The target is a DUF1643 domain-containing protein from an unclassified Rhodanobacter.

Target sequence: MMSISPIDPSIRATIFSPDRMYRYALWREVDLLDSRYVLFICLNPSTAGELEDDPSVRRMVDFAKRWGFGALCVANLFAYCSTDPDVMKRAADPVGTFNDEWLVALASRASLVVAAWGKEGSHLSRADQVTELIPNLHCLVRNLDGSPRHPLYVRATTLPSPYP

Starting minibinder: MSEELREFLRQFLSDLAKGVDSNAELFDIVVDAAEAFREEVRKTYSNPEERIEAMELFMDAAQRAFRELEERR

A model of the two together, with the target as the first chain:
Amino acid sequence: MMSISPIDPSIRATIFSPDRMYRYALWREVDLLDSRYVLFICLNPSTAGELEDDPSVRRMVDFAKRWGFGALCVANLFAYCSTDPDVMKRAADPVGTFNDEWLVALASRASLVVAAWGKEGSHLSRADQVTELIPNLHCLVRNLDGSPRHPLYVRATTLPSPYP
Amino acid sequence: MSEELREFLRQFLSDLAKGVDSNAELFDIVVDAAEAFREEVRKTYSNPEERIEAMELFMDAAQRAFRELEERR
Repeated sequence: MMSISPIDPSIRATIFSPDRMYRYALWREVDLLDSRYVLFICLNPSTAGELEDDPSVRRMVDFAKRWGFGALCVANLFAYCSTDPDVMKRAADPVGTFNDEWLVALASRASLVVAAWGKEGSHLSRADQVTELIPNLHCLVRNLDGSPRHPLYVRATTLPSPYP
Repeated sequence: MSEELREFLRQFLSDLAKGVDSNAELFDIVVDAAEAFREEVRKTYSNPEERIEAMELFMDAAQRAFRELEERR
């Protein structure tokens, strides 16, 4: 009998393009009775899918729990799925046709929106484009170049602050 | 969890998707519907596993609804 991970969220949803090459949103319920959610905007989706969370998603779920939200939503500057950012950068369309529409929709209903895409968010000016598109962004920590640091590299007790 | 609930949610959310033209419009409606459904789940079920199953059915139906909208566009 397989053991259940003690920190895995129990309810999951993922929005993919029909060919599943793009992931527009990943959703994890944290408290079924609380409708408020935090949106993290990262660089691009990796292998985290419908059944198993990677370490990045697990860390963001922990932030959502610590901050008292009922759910975590993850979206990205580039919706193209790849574990290697260099592969994503070489894709013909790394952003994805519906990504900006999803970013706006998800951000408009979120209680908090956290930019977390790192320095590679400068690729194709995406960080700037999304910063203009989404008001009231926050971040956890700024890297030396001013980019918003990925949650894996931030202390669990960190609180969000306005970004830029 | 009953097949009746699954089919009701599937049809309900599919009908919502047919009435809108954008992901943003559908998402707003789905968020409101999810909140209403969450309240019903709380009242109807005391068993956490049944609550999880019911919300999974809702989320599955919602994902399908977004897919239907995307395929129509």

Every structure and effect described here comes from computer prediction, and none has been measured.

## E70→K

E70→K is predicted to be strongly deleterious. In the starting design, E70 sits on the binder's third helix and rests against target F98. With lysine, the model cannot place the binder reliably. The charge reversal may be responsible, though a contact with phenylalanine does not explain why.

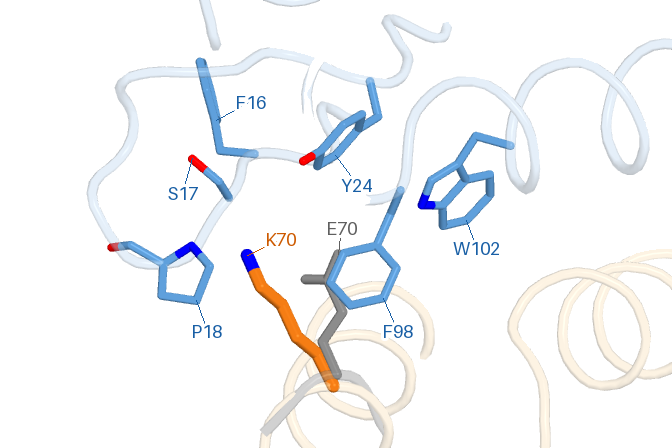
E70→K overlaid on the earlier pose, with the old side chain gray, the new one orange and target residues, including S17, P18 and F98, blue. In every panel, a dashed line is a polar contact in that particular model; the text counts only contacts that most of the models share.

## F66→Q

With F66→Q, the starting design is less likely to bind, by the model. F66, also on helix 3, lies against target W102, and the mutant's docking is uncertain. In this background, a polar amide seems a poor substitute for the aromatic contact.

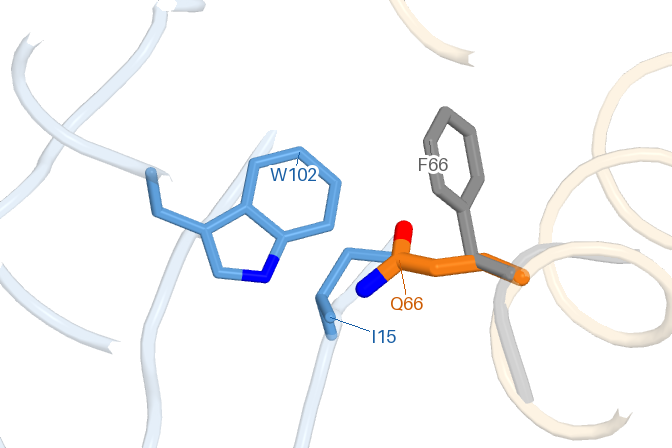
F66→Q overlaid on the earlier pose, beside target I15 and W102.

## R38→D

R38→D makes binding much less likely, by the model. From helix 2, R38 forms a salt bridge with target E29 and a hydrogen bond to the backbone of target L32. No dependable pose emerges with aspartate, which cannot donate that bond and would probably repel E29.

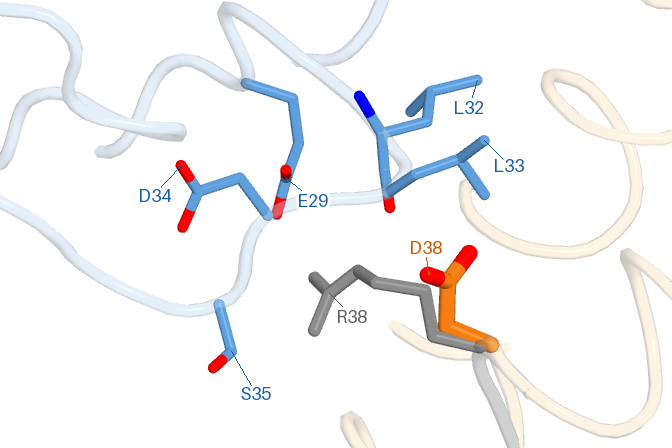
R38→D overlaid on the earlier pose, near target E29 and L32.

## R38→W

Tryptophan at the same site, R38→W, is predicted to be strongly deleterious, and again the binding mode is unresolved. This side chain brings no negative charge, so repulsion cannot be the whole story at position 38. A rigid ring presumably lacks arginine's reach toward the target loop.

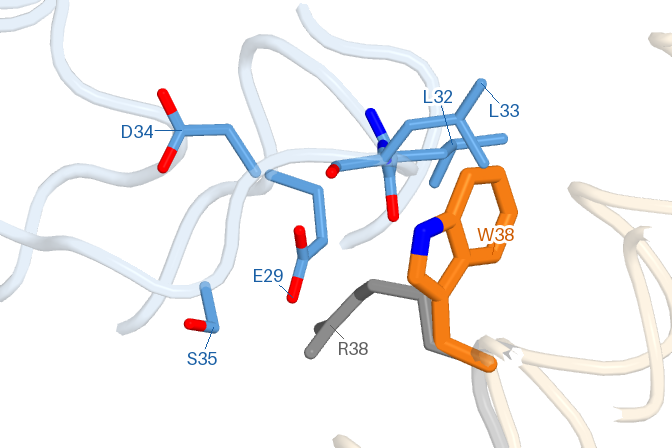
R38→W overlaid on the earlier pose, near target E29, L32 and L33.

## R73→F

The prediction for R73→F is deleterious. The binder's C-terminal arginine leans on target F98 and pairs with target E101. Phenylalanine could in principle keep the packing but not the salt bridge, which may be why the model loses confidence in the complex.

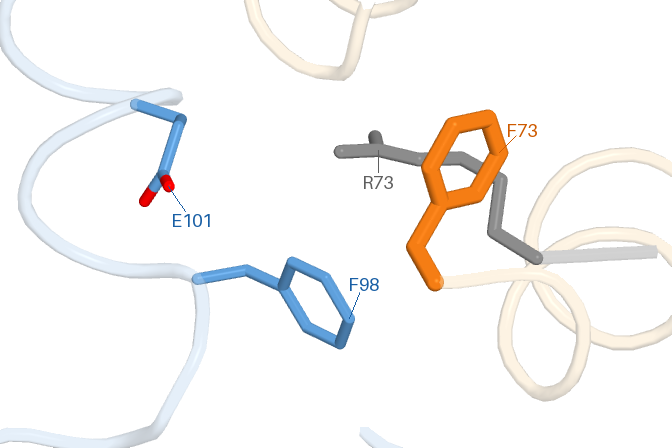
R73→F with target F98 and E101.

## V31→F

V31→F is predicted to be beneficial. On helix 2, valine touches only target R109, whereas phenylalanine keeps that contact and also reaches target Y37. The larger ring probably fills space that valine leaves open. This mutant becomes the running best.

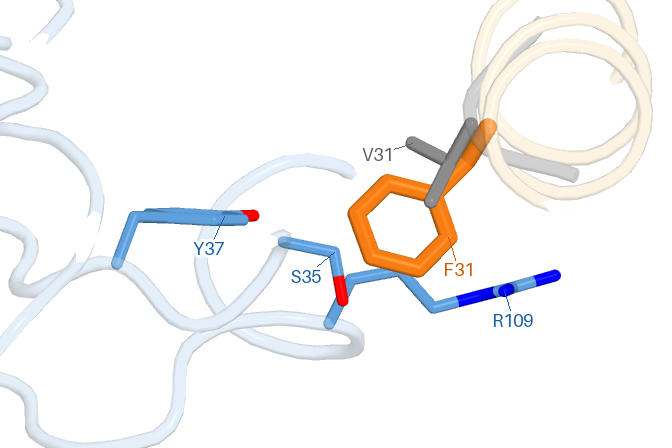
V31→F with target S35, Y37 and R109.

## S22→K

Adding S22→K leaves the binder less likely to bind, by the model. This loop serine only grazes target E101, and lysine finds no lasting partner despite the nearby acid. The pose shifts: binder A24 gains contact with target W102, while F66 leaves W102 and R73 leaves target F98. The cost appears to lie in that rearrangement.

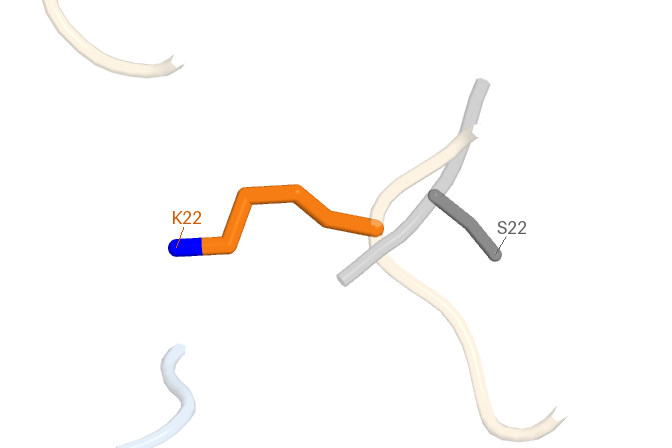
S22→K with the old binder overlaid on the new pose, and no target residue near enough to draw.

## F66→Q with F31 present

Made on the running best, F66→Q is predicted to be neutral. Here F66 contacts target I15 and W102, while glutamine merely brushes I15. The same mutation hurt the starting design, so the added packing from binder F31 may make this ring dispensable. The running best keeps F66.

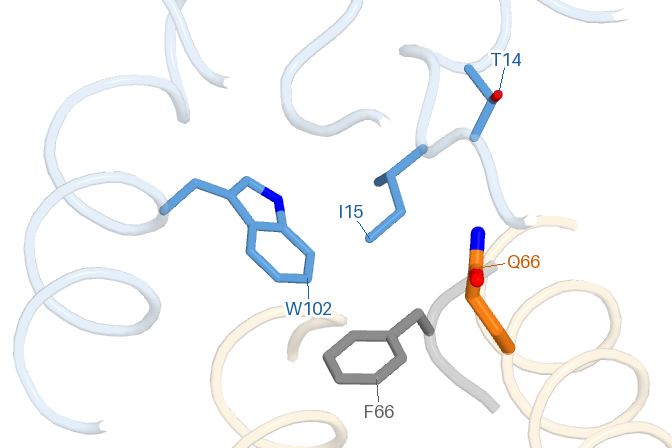
F66→Q with target T14, I15 and W102.

## R38→F + F66→L

Together, R38→F + F66→L are predicted to be strongly deleterious. In the running best, R38 hydrogen-bonds to the backbone of target L32 and lies along L33 and S35, while F66 covers target I15 and W102. The double mutant cannot be docked with confidence. Earlier mutants cast suspicion on losing the arginine, but this one does not separate the two effects.

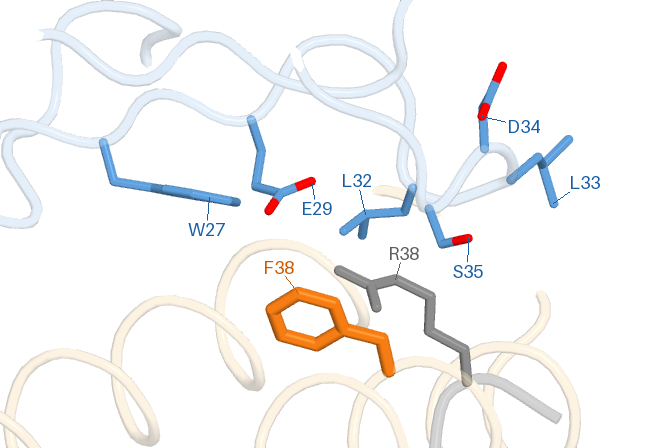
R38→F with target E29, L32, L33 and S35.

## F27→D + F31→Y

The F27→D + F31→Y mutant is far less likely to bind, by the model. Binder F27, on helix 2, nestles among target W27, Y37, W102, A105, L106 and R109, and F31 lies against Y37 and R109. No convincing pose survives. Burying a carboxylate in that largely nonpolar pocket is a plausible cause, although the tyrosine may contribute too.

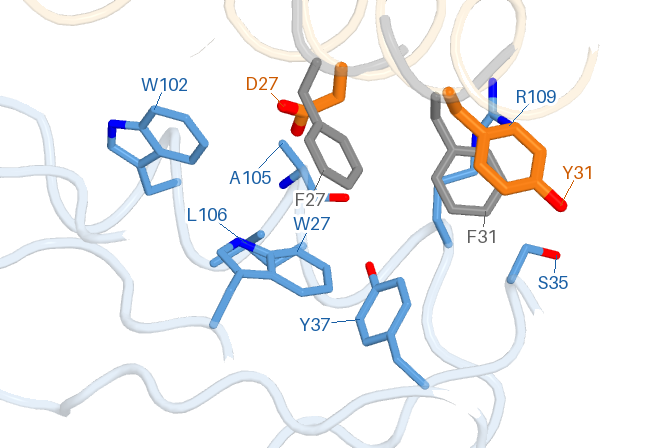
F27→D + F31→Y overlaid on the earlier pose, among target Y37, W102, L106 and R109.

## F66→V

F66→V makes no appreciable difference to predicted binding. Valine gives up the ring's contacts with target I15 and W102 and makes no steady ones of its own. As with glutamine, this suggests that position 66 contributes little once F31 is present. The mutation is not carried forward.

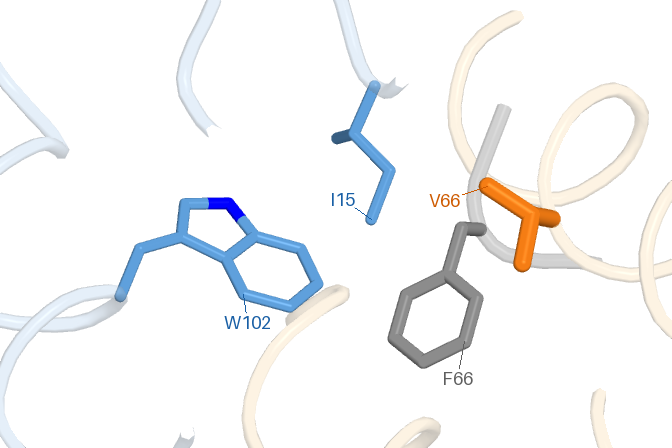
F66→V with target I15 and W102.

## R38→H

By the model, R38→H lowers the likelihood of binding. Histidine preserves the hydrogen bond to the backbone of target L32 and packs against that residue, but lacks arginine's contacts with target L33 and S35. Binder E35 also loses its hydrogen bond to S35. The backbone bond alone seems insufficient, and arginine's length and charge probably matter as well.

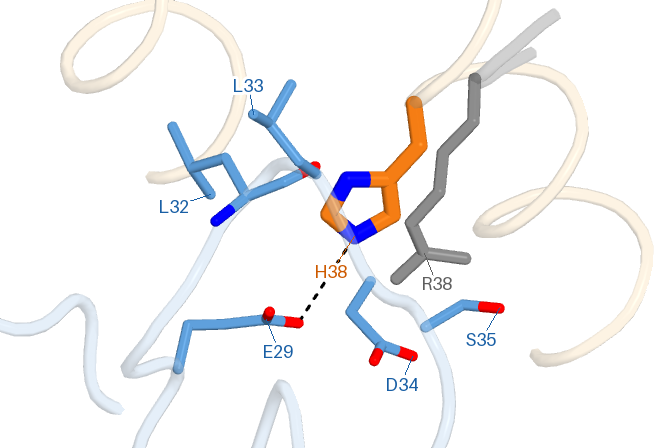
R38→H with target L32, L33 and S35.

## E56→Q

E56→Q is predicted to be strongly beneficial. In the running best, this helix 3 glutamate has no consistent target partner, whereas glutamine hydrogen-bonds to the backbone of R12 in a target strand. An amide can donate a hydrogen bond where a carboxylate cannot, which may help seat the helix.

Elsewhere, binder N23 gains a hydrogen bond to target E101, R38 regains its salt bridge with target E29, and M55 meets target I11. This is the new running best, carrying F31 and Q56.

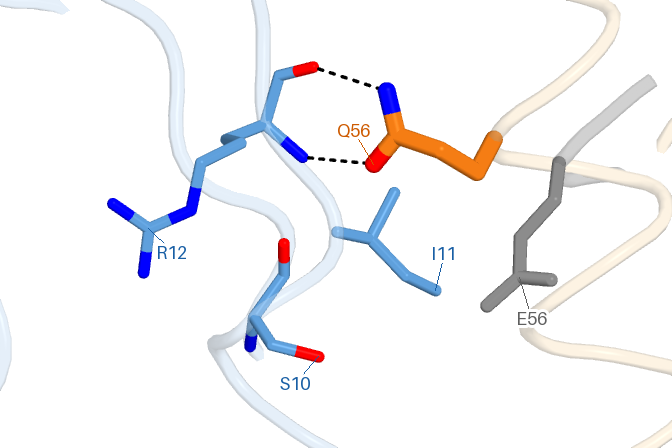
E56→Q with target S10, I11 and R12.

## F27→Y

With F27→Y, binding becomes much less likely, by the model. Tyrosine keeps the contacts with target W102, A105, L106 and R109, and even adds packing on target W27 and a hydrogen bond to Y37. Farther away, however, binder R38 and R51 lose their packing on target L32, and R42 comes off L33. Accommodating the hydroxyl may move the binder enough to loosen its hold on that loop.

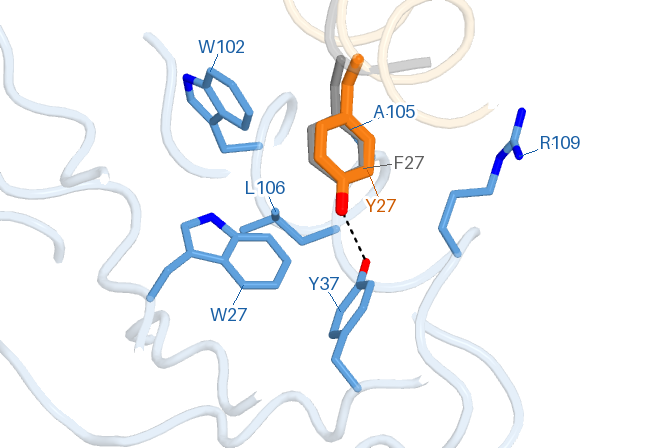
F27→Y among target W27, Y37, W102, A105, L106 and R109.

## M59→T

M59→T is predicted to be deleterious. From helix 3, methionine spans I11, A13, W27 and E29 on the target's strands. Threonine reaches only I11 and A13, and binder E70 loses contact with target S17. A short, β-branched side chain seems unable to cover this surface.

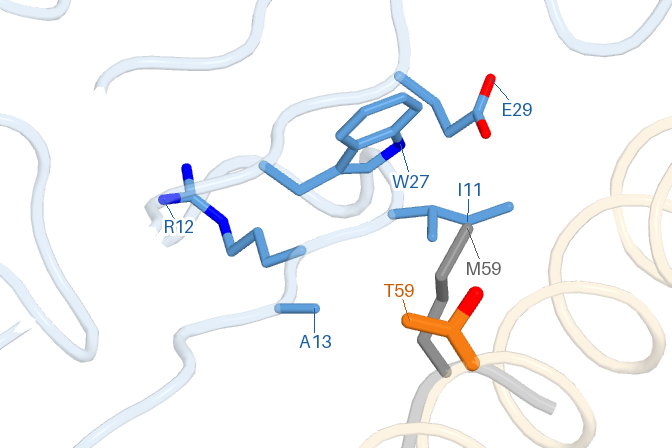
M59→T with target I11, A13, W27 and E29.

## M59→I + R73→Q

The model finds M59→I + R73→Q strongly deleterious. Isoleucine retains only target I11 from methionine's contacts, and glutamine stays on target F98 but loses the salt bridge to E101. Binder A24 picks up E101, while Q63 loses its packing on target T14. Both positions suffered under earlier single mutations, so either or both could account for the decline.

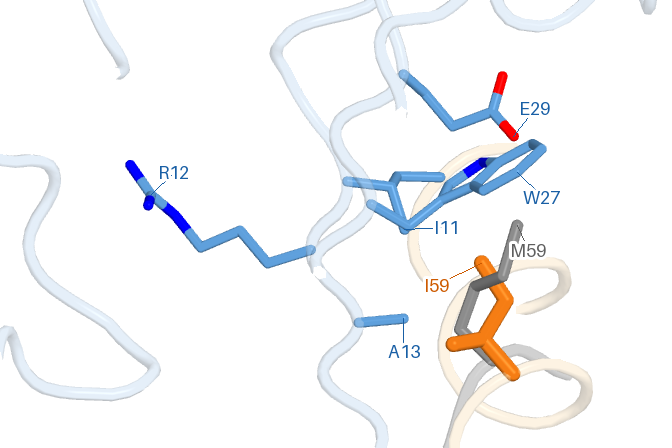
M59→I with target I11, A13, W27 and E29.

## N23→V + L69→W

The N23→V + L69→W mutant is more likely to bind, by the model. On helix 2, valine gives up asparagine's hydrogen bonds to target E101, still packs against E101 and W102, and adds F98. On helix 3, tryptophan reaches target F98, where leucine had no stable contact. Binder R67 gains contact with target P18, and R73 loses its salt bridge to E101.

Nonpolar packing around F98 appears to outweigh the lost polar bonds, though neither mutation can be credited alone. Both are carried forward.

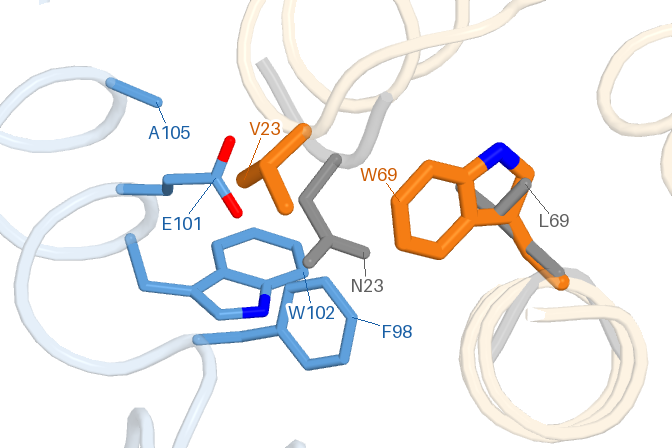
N23→V + L69→W with target F98, E101 and W102.

## The resulting design

The best design overall carries N23→V + V31→F + E56→Q + L69→W. It has a confidently modelled interface and is far more likely to bind than the starting design, by the model.

Final sequence: MSEELREFLRQFLSDLAKGVDSVAELFDIVFDAAEAFREEVRKTYSNPEERIEAMQLFMDAAQRAFREWEERR

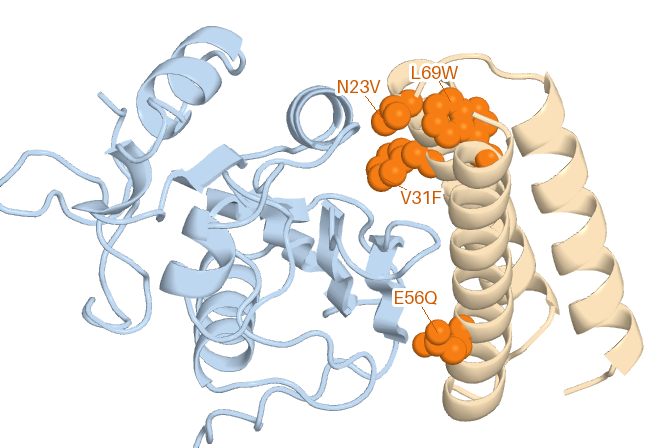
The final complex, with the target pale blue, the binder pale orange and the side chains that differ from the start as orange spheres.

## What this target wants

On binder helix 2, the predictions favor phenylalanine at 27, in the pocket around target W102 and L106, and another at 31, against target Y37 and R109. Binder D28 and D32 form salt bridges with R109, though neither was varied. Position 38 prefers arginine, which reaches both target E29 and the L32 backbone.

On helix 3, they favor a neutral amide at 56 for the target's R12 backbone, and a long, flexible methionine at 59 across the strands. Around target F98, binder V23 and W69 are favored as a pair, with E70 and R73 retained. Position 66 tolerates glutamine or valine once F31 is present.

The changes to avoid, by the model, are a polar group at 27, an acid or ring at 38, a β-branched residue at 59, lysine at 22 or 70, and phenylalanine at 73.